Designing a nanobody against an anti-sigma factor antagonist

The starting design is a nanobody modelled against an anti-sigma factor antagonist from Bacillota. Nothing here has been measured: all structures and outcomes are computed predictions.

Target: MSFQIEKFIEDKKVRIVPVGDLDIVNSKGFKDEVLKLMDENQEILIDGEKLDYMDSTGLGVLISLYKKAKSTNSKLRLTKLKPNIYKLLDITGLNNVFEII

Starting nanobody: QVQLVETGGGLVQAGGSLRLSCAASGNNSGPNIMGWFRQAPGKQRELVAAIVDSDVEIYADSVKGRFTISRDNTKGSVYLQMNSLKPEDTAVYYCAAFAIRPRHDIKTYWGRGTQVTVSS

This is the structural model for those sequences.
Amino acid sequence: MSFQIEKFIEDKKVRIVPVGDLDIVNSKGFKDEVLKLMDENQEILIDGEKLDYMDSTGLGVLISLYKKAKSTNSKLRLTKLKPNIYKLLDITGLNNVFEII
Amino acid sequence: QVQLVETGGGLVQAGGSLRLSCAASGNNSGPNIMGWFRQAPGKQRELVAAIVDSDVEIYADSVKGRFTISRDNTKGSVYLQMNSLKPEDTAVYYCAAFAIRPRHDIKTYWGRGTQVTVSS
């Protein structure tokens, strides 16, 4: 299955749904797409409902996006994380860095 | 199979500096994520700083601008430069390493910790 990004835009708020695995193959493309959306929107919600797996490359992308959002006073939030993804954030203490709703 | 040993802790006056070192040894390819955590008495262990792969760094808001994490991939070592120390930074500091393996298996390694005490 190929990786895909679903986007739902309303009033400068964007819900972004990565579909599949966030790894070295697709992490740059995902990062670039979210960065474009951050340039035009104040609130970004990454919805993990269809995110099956994330390795360290994907985690690095999420950290980079968080740092960008802080630098531009954009809000970045994560939601609907599957147990394996949430466990990675919890174990590494990044659940206290990211805003997870 | 990875062993982590912290050095460099101690007693320092407020405004001072310390450099923590963490030596990693073992027979695995290096962990994807390495970092520093701290735990003060009566508090939960909290992330201080981490480095993902070799170049993506993240810091807790409370230490941003004062602490710097770095990694020597040749030696498998990670460091924490702590400047402008405050009494609130007093804690046991732990080195940690995380390896994300296939099938969502996350291997976690912790050092024994080193005490940092910042006097006012």

Residues are numbered sequentially along each chain, not by an antibody scheme. The binder's CDR1 and CDR2 lie along the target helix running from Ser56 to Lys67. CDR3 reaches the target's Tyr53 loop and the helix bearing Asn84, Leu88, Ile91 and Thr92. Framework residues Phe37 and Leu47 cover the target's Thr92, Gly93 and Leu94. Each trial makes substitutions in the best binder design so far.

Problem 1. Binder Asp53 hydrogen-bonds to target Ser56, while Phe98 rests on the target's Ile91 and Thr92, and Ile106 on its Leu88 and Ile91. Do D53T, F98R and I106D together increase predicted binding, decrease it or leave it unchanged?

Solution. They decrease it greatly, leaving no reliable pose. Putting charges against a largely nonpolar patch is a plausible cause, though no substitution is tested alone.

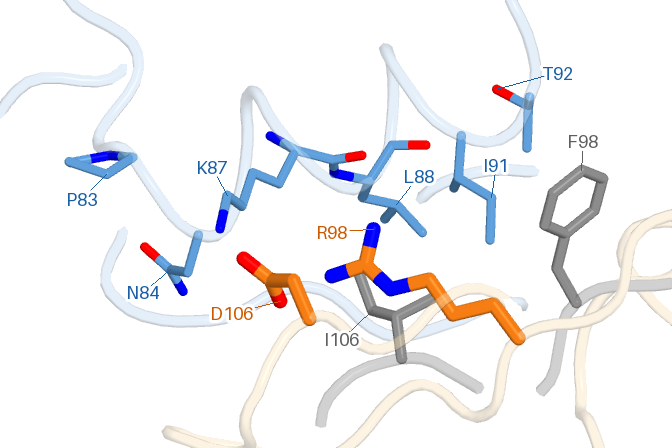
F98R and I106D near target Leu88, Ile91 and Thr92, with old side chains gray, new ones orange and target residues blue. Dashes in these pictures mark polar contacts in a single prediction; a bond that most other predictions lack is treated as absent in the text.

Problem 2. Binder Ile58 touches the target's Ile63, Tyr66, Leu94 and Val97. His104 meets target Tyr53 and hydrogen-bonds to Asn84. Is a variant with I58F, F98L and H104F predicted to bind worse than the starting design?

Solution. Yes, far worse, and its placement is uncertain. Phenylalanine cannot make the bond to target Asn84, and reshaping the other side chains may spoil their fit.

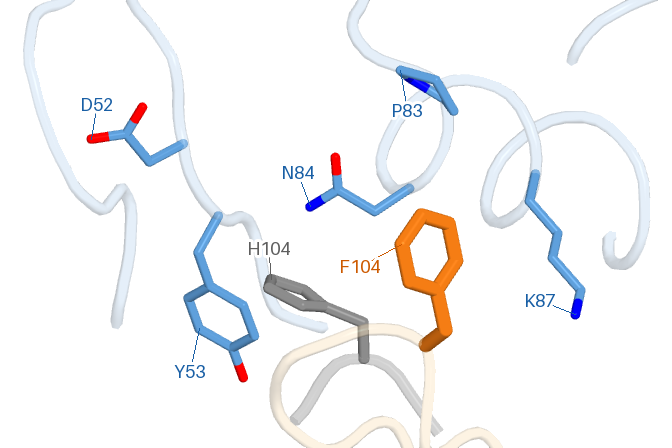
H104F beside target Tyr53 and Asn84.

Problem 3. Binder Ile33 contacts target Leu59, Glu57 has a backbone hydrogen bond with target Lys67, and Arg101 grazes target Tyr53. Are I33P, D53L, E57R and R101L worth making together?

Solution. Probably not; binding is predicted to fall sharply, with no dependable pose. Leucine at 53 cannot hydrogen-bond to target Ser56, and arginine at 57 could repel target Lys67, but the causes cannot be separated.

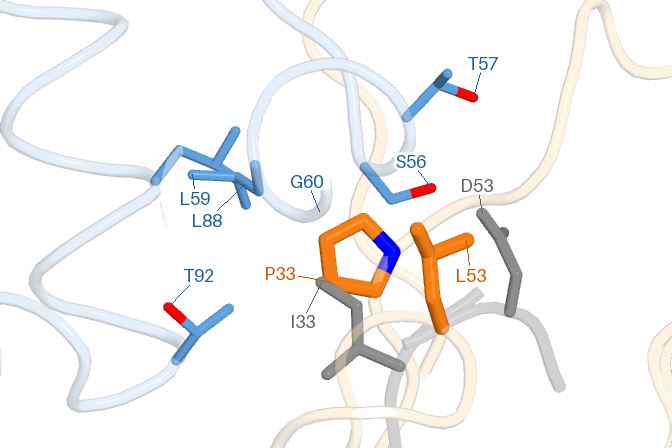
I33P and D53L near target Ser56, Thr57 and Leu59.

Problem 4. Binder Val56 sits against the target's Gly60 and Ile63. Suppose V56L, I58V and F98L are introduced. What happens to predicted binding?

Solution. It weakens greatly, and no convincing pose emerges. Even conservative substitutions can change a fit. F98L recurs from trial 2, which makes it a suspect without isolating it.

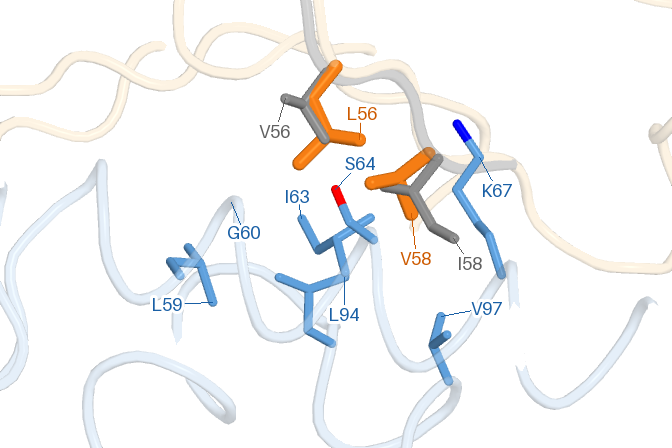
I58V and V56L near target Gly60, Ile63 and Val97, with the variant laid onto the earlier design's pose.

Problem 5. Binder Asn32 touches target Ser56. Briefly, what does N32D do to predicted binding?

Solution. It improves it, and N32D is carried forward. Asp32 touches the same serine. A carboxylate may be a better partner for that hydroxyl, but the unchanged contacts do not explain the gain.

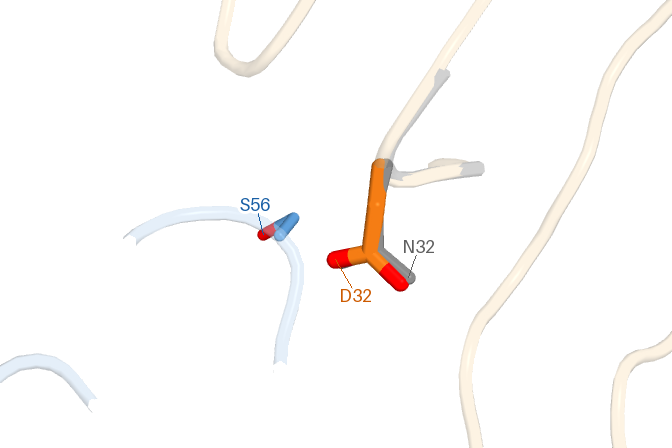
N32D beside target Ser56.

Problem 6. Binder His104 meets the target's Tyr53 and Asn84. Classify the predicted effect of H104N on binding.

Solution. It is essentially unchanged, so His104 stays. Asparagine keeps both contacts, including the hydrogen bond to target Asn84, and adds a bond to the backbone of target Met54. Either polar side chain seems to serve.

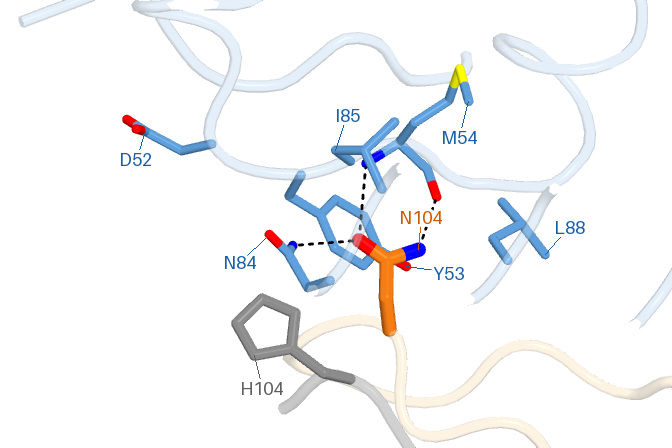
H104N among target Tyr53, Met54 and Asn84.

Problem 7. Binder Asp53 bonds to target Ser56 and Glu57 to target Lys67, while Ile58 and Ile106 make nonpolar contacts. Is a variant with D53P, E57D, I58A and I106V predicted to bind worse than the best design so far?

Solution. No, they are comparable, and the variant is set aside. Pro53 loses the hydrogen bond, Ala58 retains only target Ile63 and Val97, and Val106 only target Ile91. Asp57 gains a salt bridge with target Lys67, which may offset those losses.

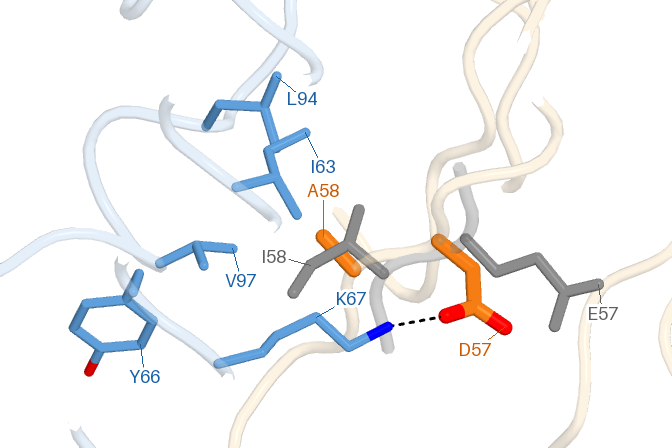
I58A and E57D near target Ile63, Lys67 and Val97.

Problem 8. Binder Asp53 is hydrogen-bonded to target Ser56. Is D53N alone worth making?

Solution. Not for binding; no change is expected, and Asp53 stays. Asparagine keeps the bond and adds one to the serine's backbone, so the negative charge appears dispensable.

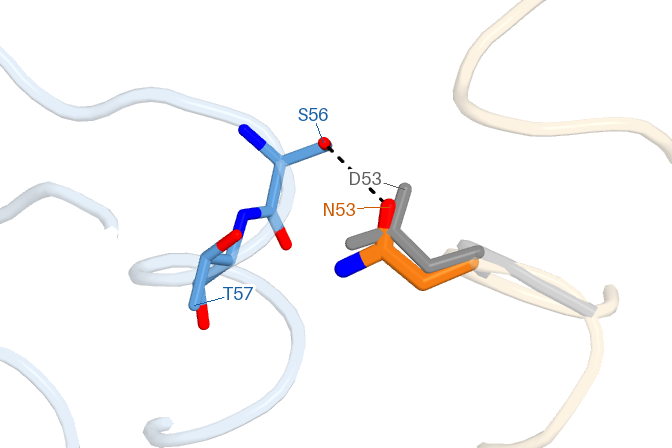
D53N beside target Ser56 and Thr57.

Problem 9. Binder Asp32 and Asp53 both contact target Ser56, and Thr108 only brushes target Ile91. Suppose D32E, D53R and T108V are introduced. What happens?

Solution. Binding is predicted to weaken. Glu32 hydrogen-bonds to target Ser56 and Val108 settles against target Ile91, but Arg53 loses its bond and merely skims target Ser56 and Thr57. Arginine may be too long for this spot.

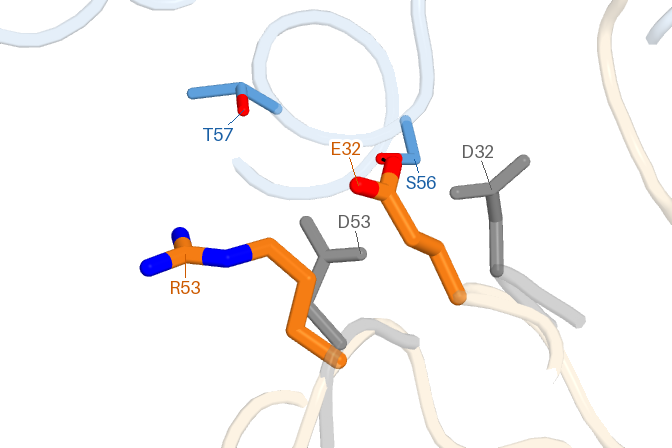
D53R and D32E near target Ser56 and Thr57.

Problem 10. Binder Ile100 rests on the target's Asp55, Ser56 and Leu88, Val56 on its Gly60 and Ile63, and Arg101 and His104 lie by its Tyr53. Briefly, what do V56N, I100L, R101M and H104N do?

Solution. They impair predicted binding. Leu100 keeps the same partners, but Asn56 trades target Ile63 for a hydrogen bond to target Ser64, and positions 101 and 104 leave target Tyr53. Binder Asp53 also loses target Ser56. New polar bonds from binder Asp32 and Glu57 apparently fail to compensate.

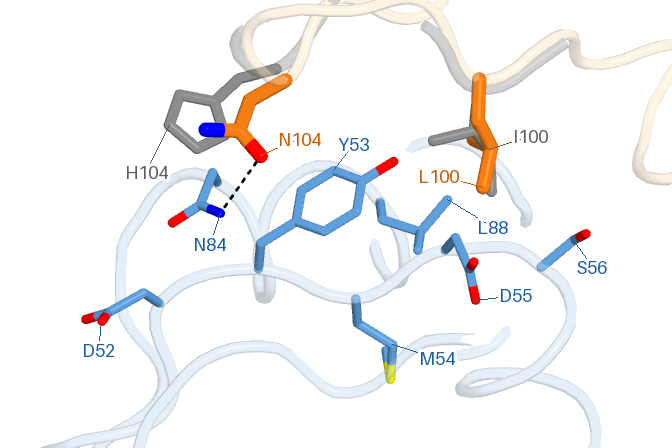
I100L and H104N near target Asp55, Ser56, Asn84 and Leu88.

Problem 11. Binder Ile100 spans the target's Asp55, Ser56 and Leu88. Classify the predicted effect of I100P alone on binding.

Solution. It is greatly decreased. Proline no longer reaches target Ser56. Binder Asp53 loses that serine too, although Ile33 gains it, and Leu47 loses target Gly93. The short, rigid residue probably disturbs the seating well beyond its own position.

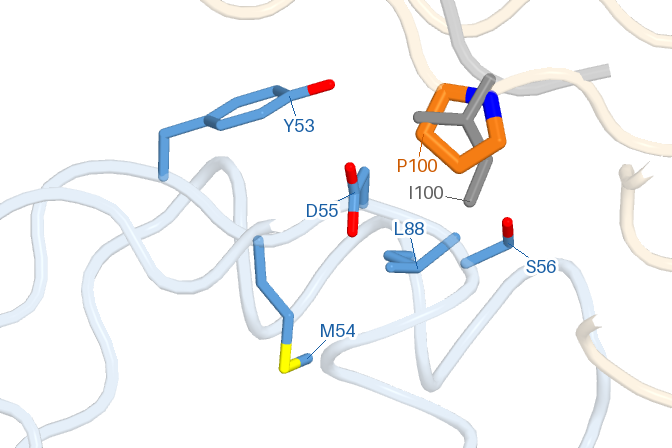
I100P beside target Asp55, Ser56 and Leu88.

Problem 12. Binder Pro31 has no consistent target contact, Asp53 and His104 make hydrogen bonds, and Ile58 touches the nonpolar patch around target Ile63. Is a variant with P31L, D53N, I58A and H104N predicted to bind worse than the best design so far?

Solution. No, it is better, and all four are kept. Leu31 makes no lasting contact, the asparagines preserve the bonds to target Ser56 and Asn84, and Ala58 gives up target Tyr66 and Leu94. Binder Asp32 now bonds to target Ser56, and Val52 reaches target Ile63. CDR2 may be settling more snugly, but no single substitution can be credited.

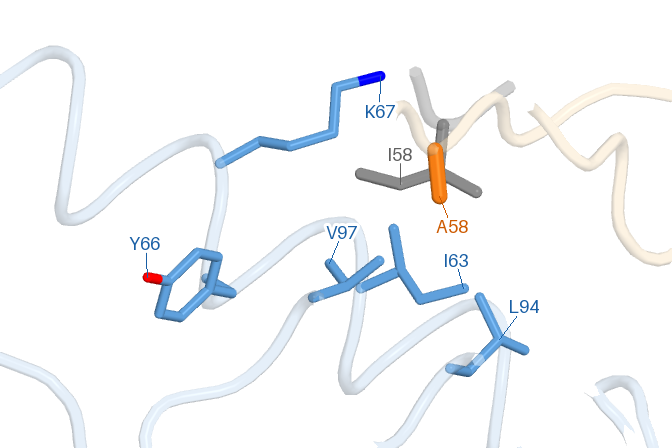
I58A near target Ile63, Tyr66, Leu94 and Val97.

Problem 13. Binder Val56 lies against the target's Gly60 and Ile63. Is V56T worth making?

Solution. Not for binding; no change is predicted, so Val56 stays. Threonine keeps both contacts, probably because it shares valine's branched shape.

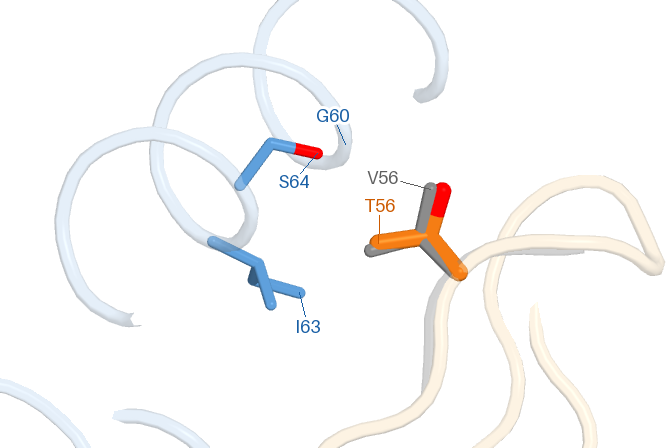
V56T beside target Gly60, Ile63 and Ser64.

Problem 14. Binder Val52 touches the target's Ser56, Leu59 and Ile63, while Ile100, Arg101 and Asn104 face its Asp55, Tyr53 and Asn84 respectively. Suppose V52R, I100A, R101Y and N104H are introduced. What happens?

Solution. Predicted binding weakens greatly, with no trustworthy pose. Arginine may crowd the target helix, and alanine probably leaves a gap at 100. Histidine at 104 is a less likely cause, given trial 6.

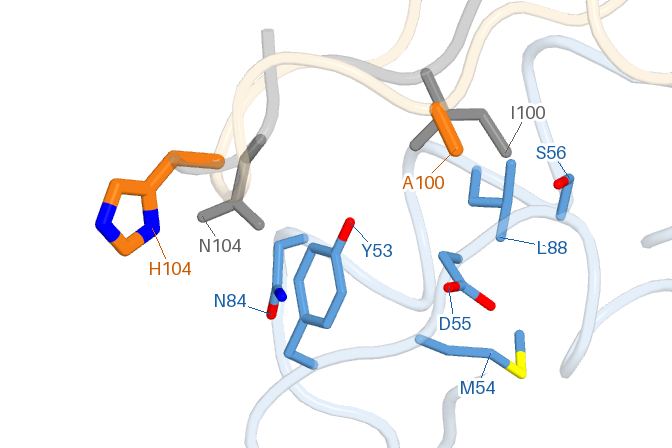
I100A and N104H near target Asp55, Ser56, Asn84 and Leu88.

Problem 15. Binder Asn28 has no regular target contact, Arg101 grazes target Tyr53, and Ile106 touches the target's Lys87, Leu88 and Ile91. Briefly, what do N28I, R101L and I106V do?

Solution. They improve predicted binding and are all kept. Ile28 remains out of steady contact, Leu101 still only grazes the tyrosine, and Val106 retains target Leu88 and Ile91. These contacts do not explain the gain.

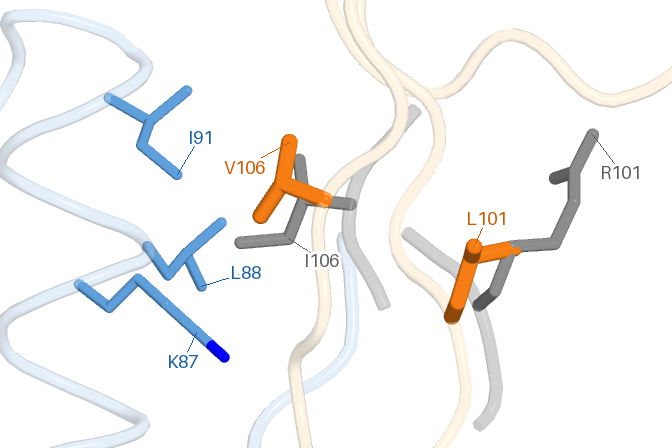
I106V and R101L, with target Lys87, Leu88 and Ile91.

Problem 16. Binder Asp32 bonds to target Ser56, Glu57 has its backbone bond with target Lys67, and Leu101 brushes target Tyr53. Classify the predicted effect of D32E, E57L and L101R on binding.

Solution. It is greatly decreased, and the pose becomes uncertain. Leucine could still make a backbone bond, but the acid beside target Lys67 is gone. That may matter, as may lengthening residue 32 or restoring Arg101.

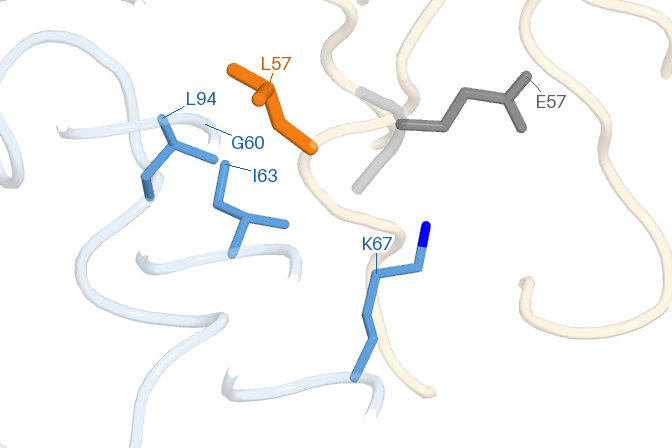
E57L near target Ile63 and Lys67, with the variant laid onto the earlier design's pose.

The best design overall comes from trial 15 and carries N28I, P31L, N32D, D53N, I58A, R101L, H104N and I106V. It is predicted to bind far better than the start, with a confidently modelled interface that includes a salt bridge from binder Asp105 to target Lys87.

Final nanobody: QVQLVETGGGLVQAGGSLRLSCAASGNISGLDIMGWFRQAPGKQRELVAAIVNSDVEAYADSVKGRFTISRDNTKGSVYLQMNSLKPEDTAVYYCAAFAILPRNDVKTYWGRGTQVTVSS

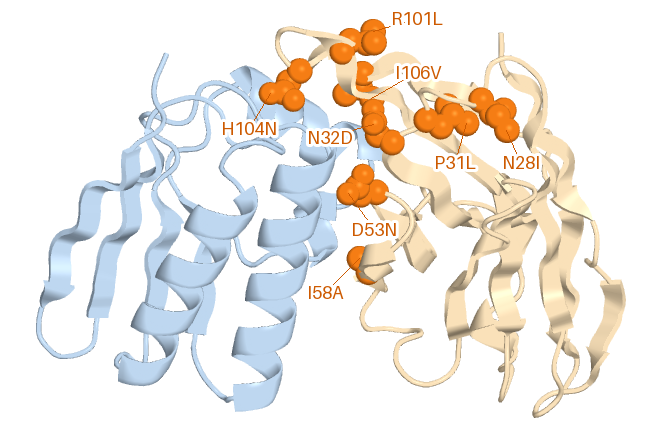
The final complex, with the target pale blue, the binder pale orange and side chains that differ from the start as orange spheres.

For this target, the predictions favor compact polar partners for its Ser56: aspartate at binder position 32, and asparagine or aspartate at 53. Target Asn84 suits asparagine or histidine at 104, and acids at 57 and 105 complement target Lys67 and Lys87.

They also favor mostly nonpolar cover for the two helices. Ile33, Val52, valine or threonine at 56, and a side chain as small as alanine at 58 serve the helix bearing target Leu59 and Ile63. Phe98, Ile100 and Val106 cover the target's Leu88, Ile91 and Thr92, with framework Phe37 and Leu47 alongside.

The clearest thing to avoid is proline at 100. On weaker evidence from combined substitutions, the predictions also disfavor replacing Phe98, putting charges at 106, placing arginine at 52 or 53, lengthening Asp32 and removing the acid at 57.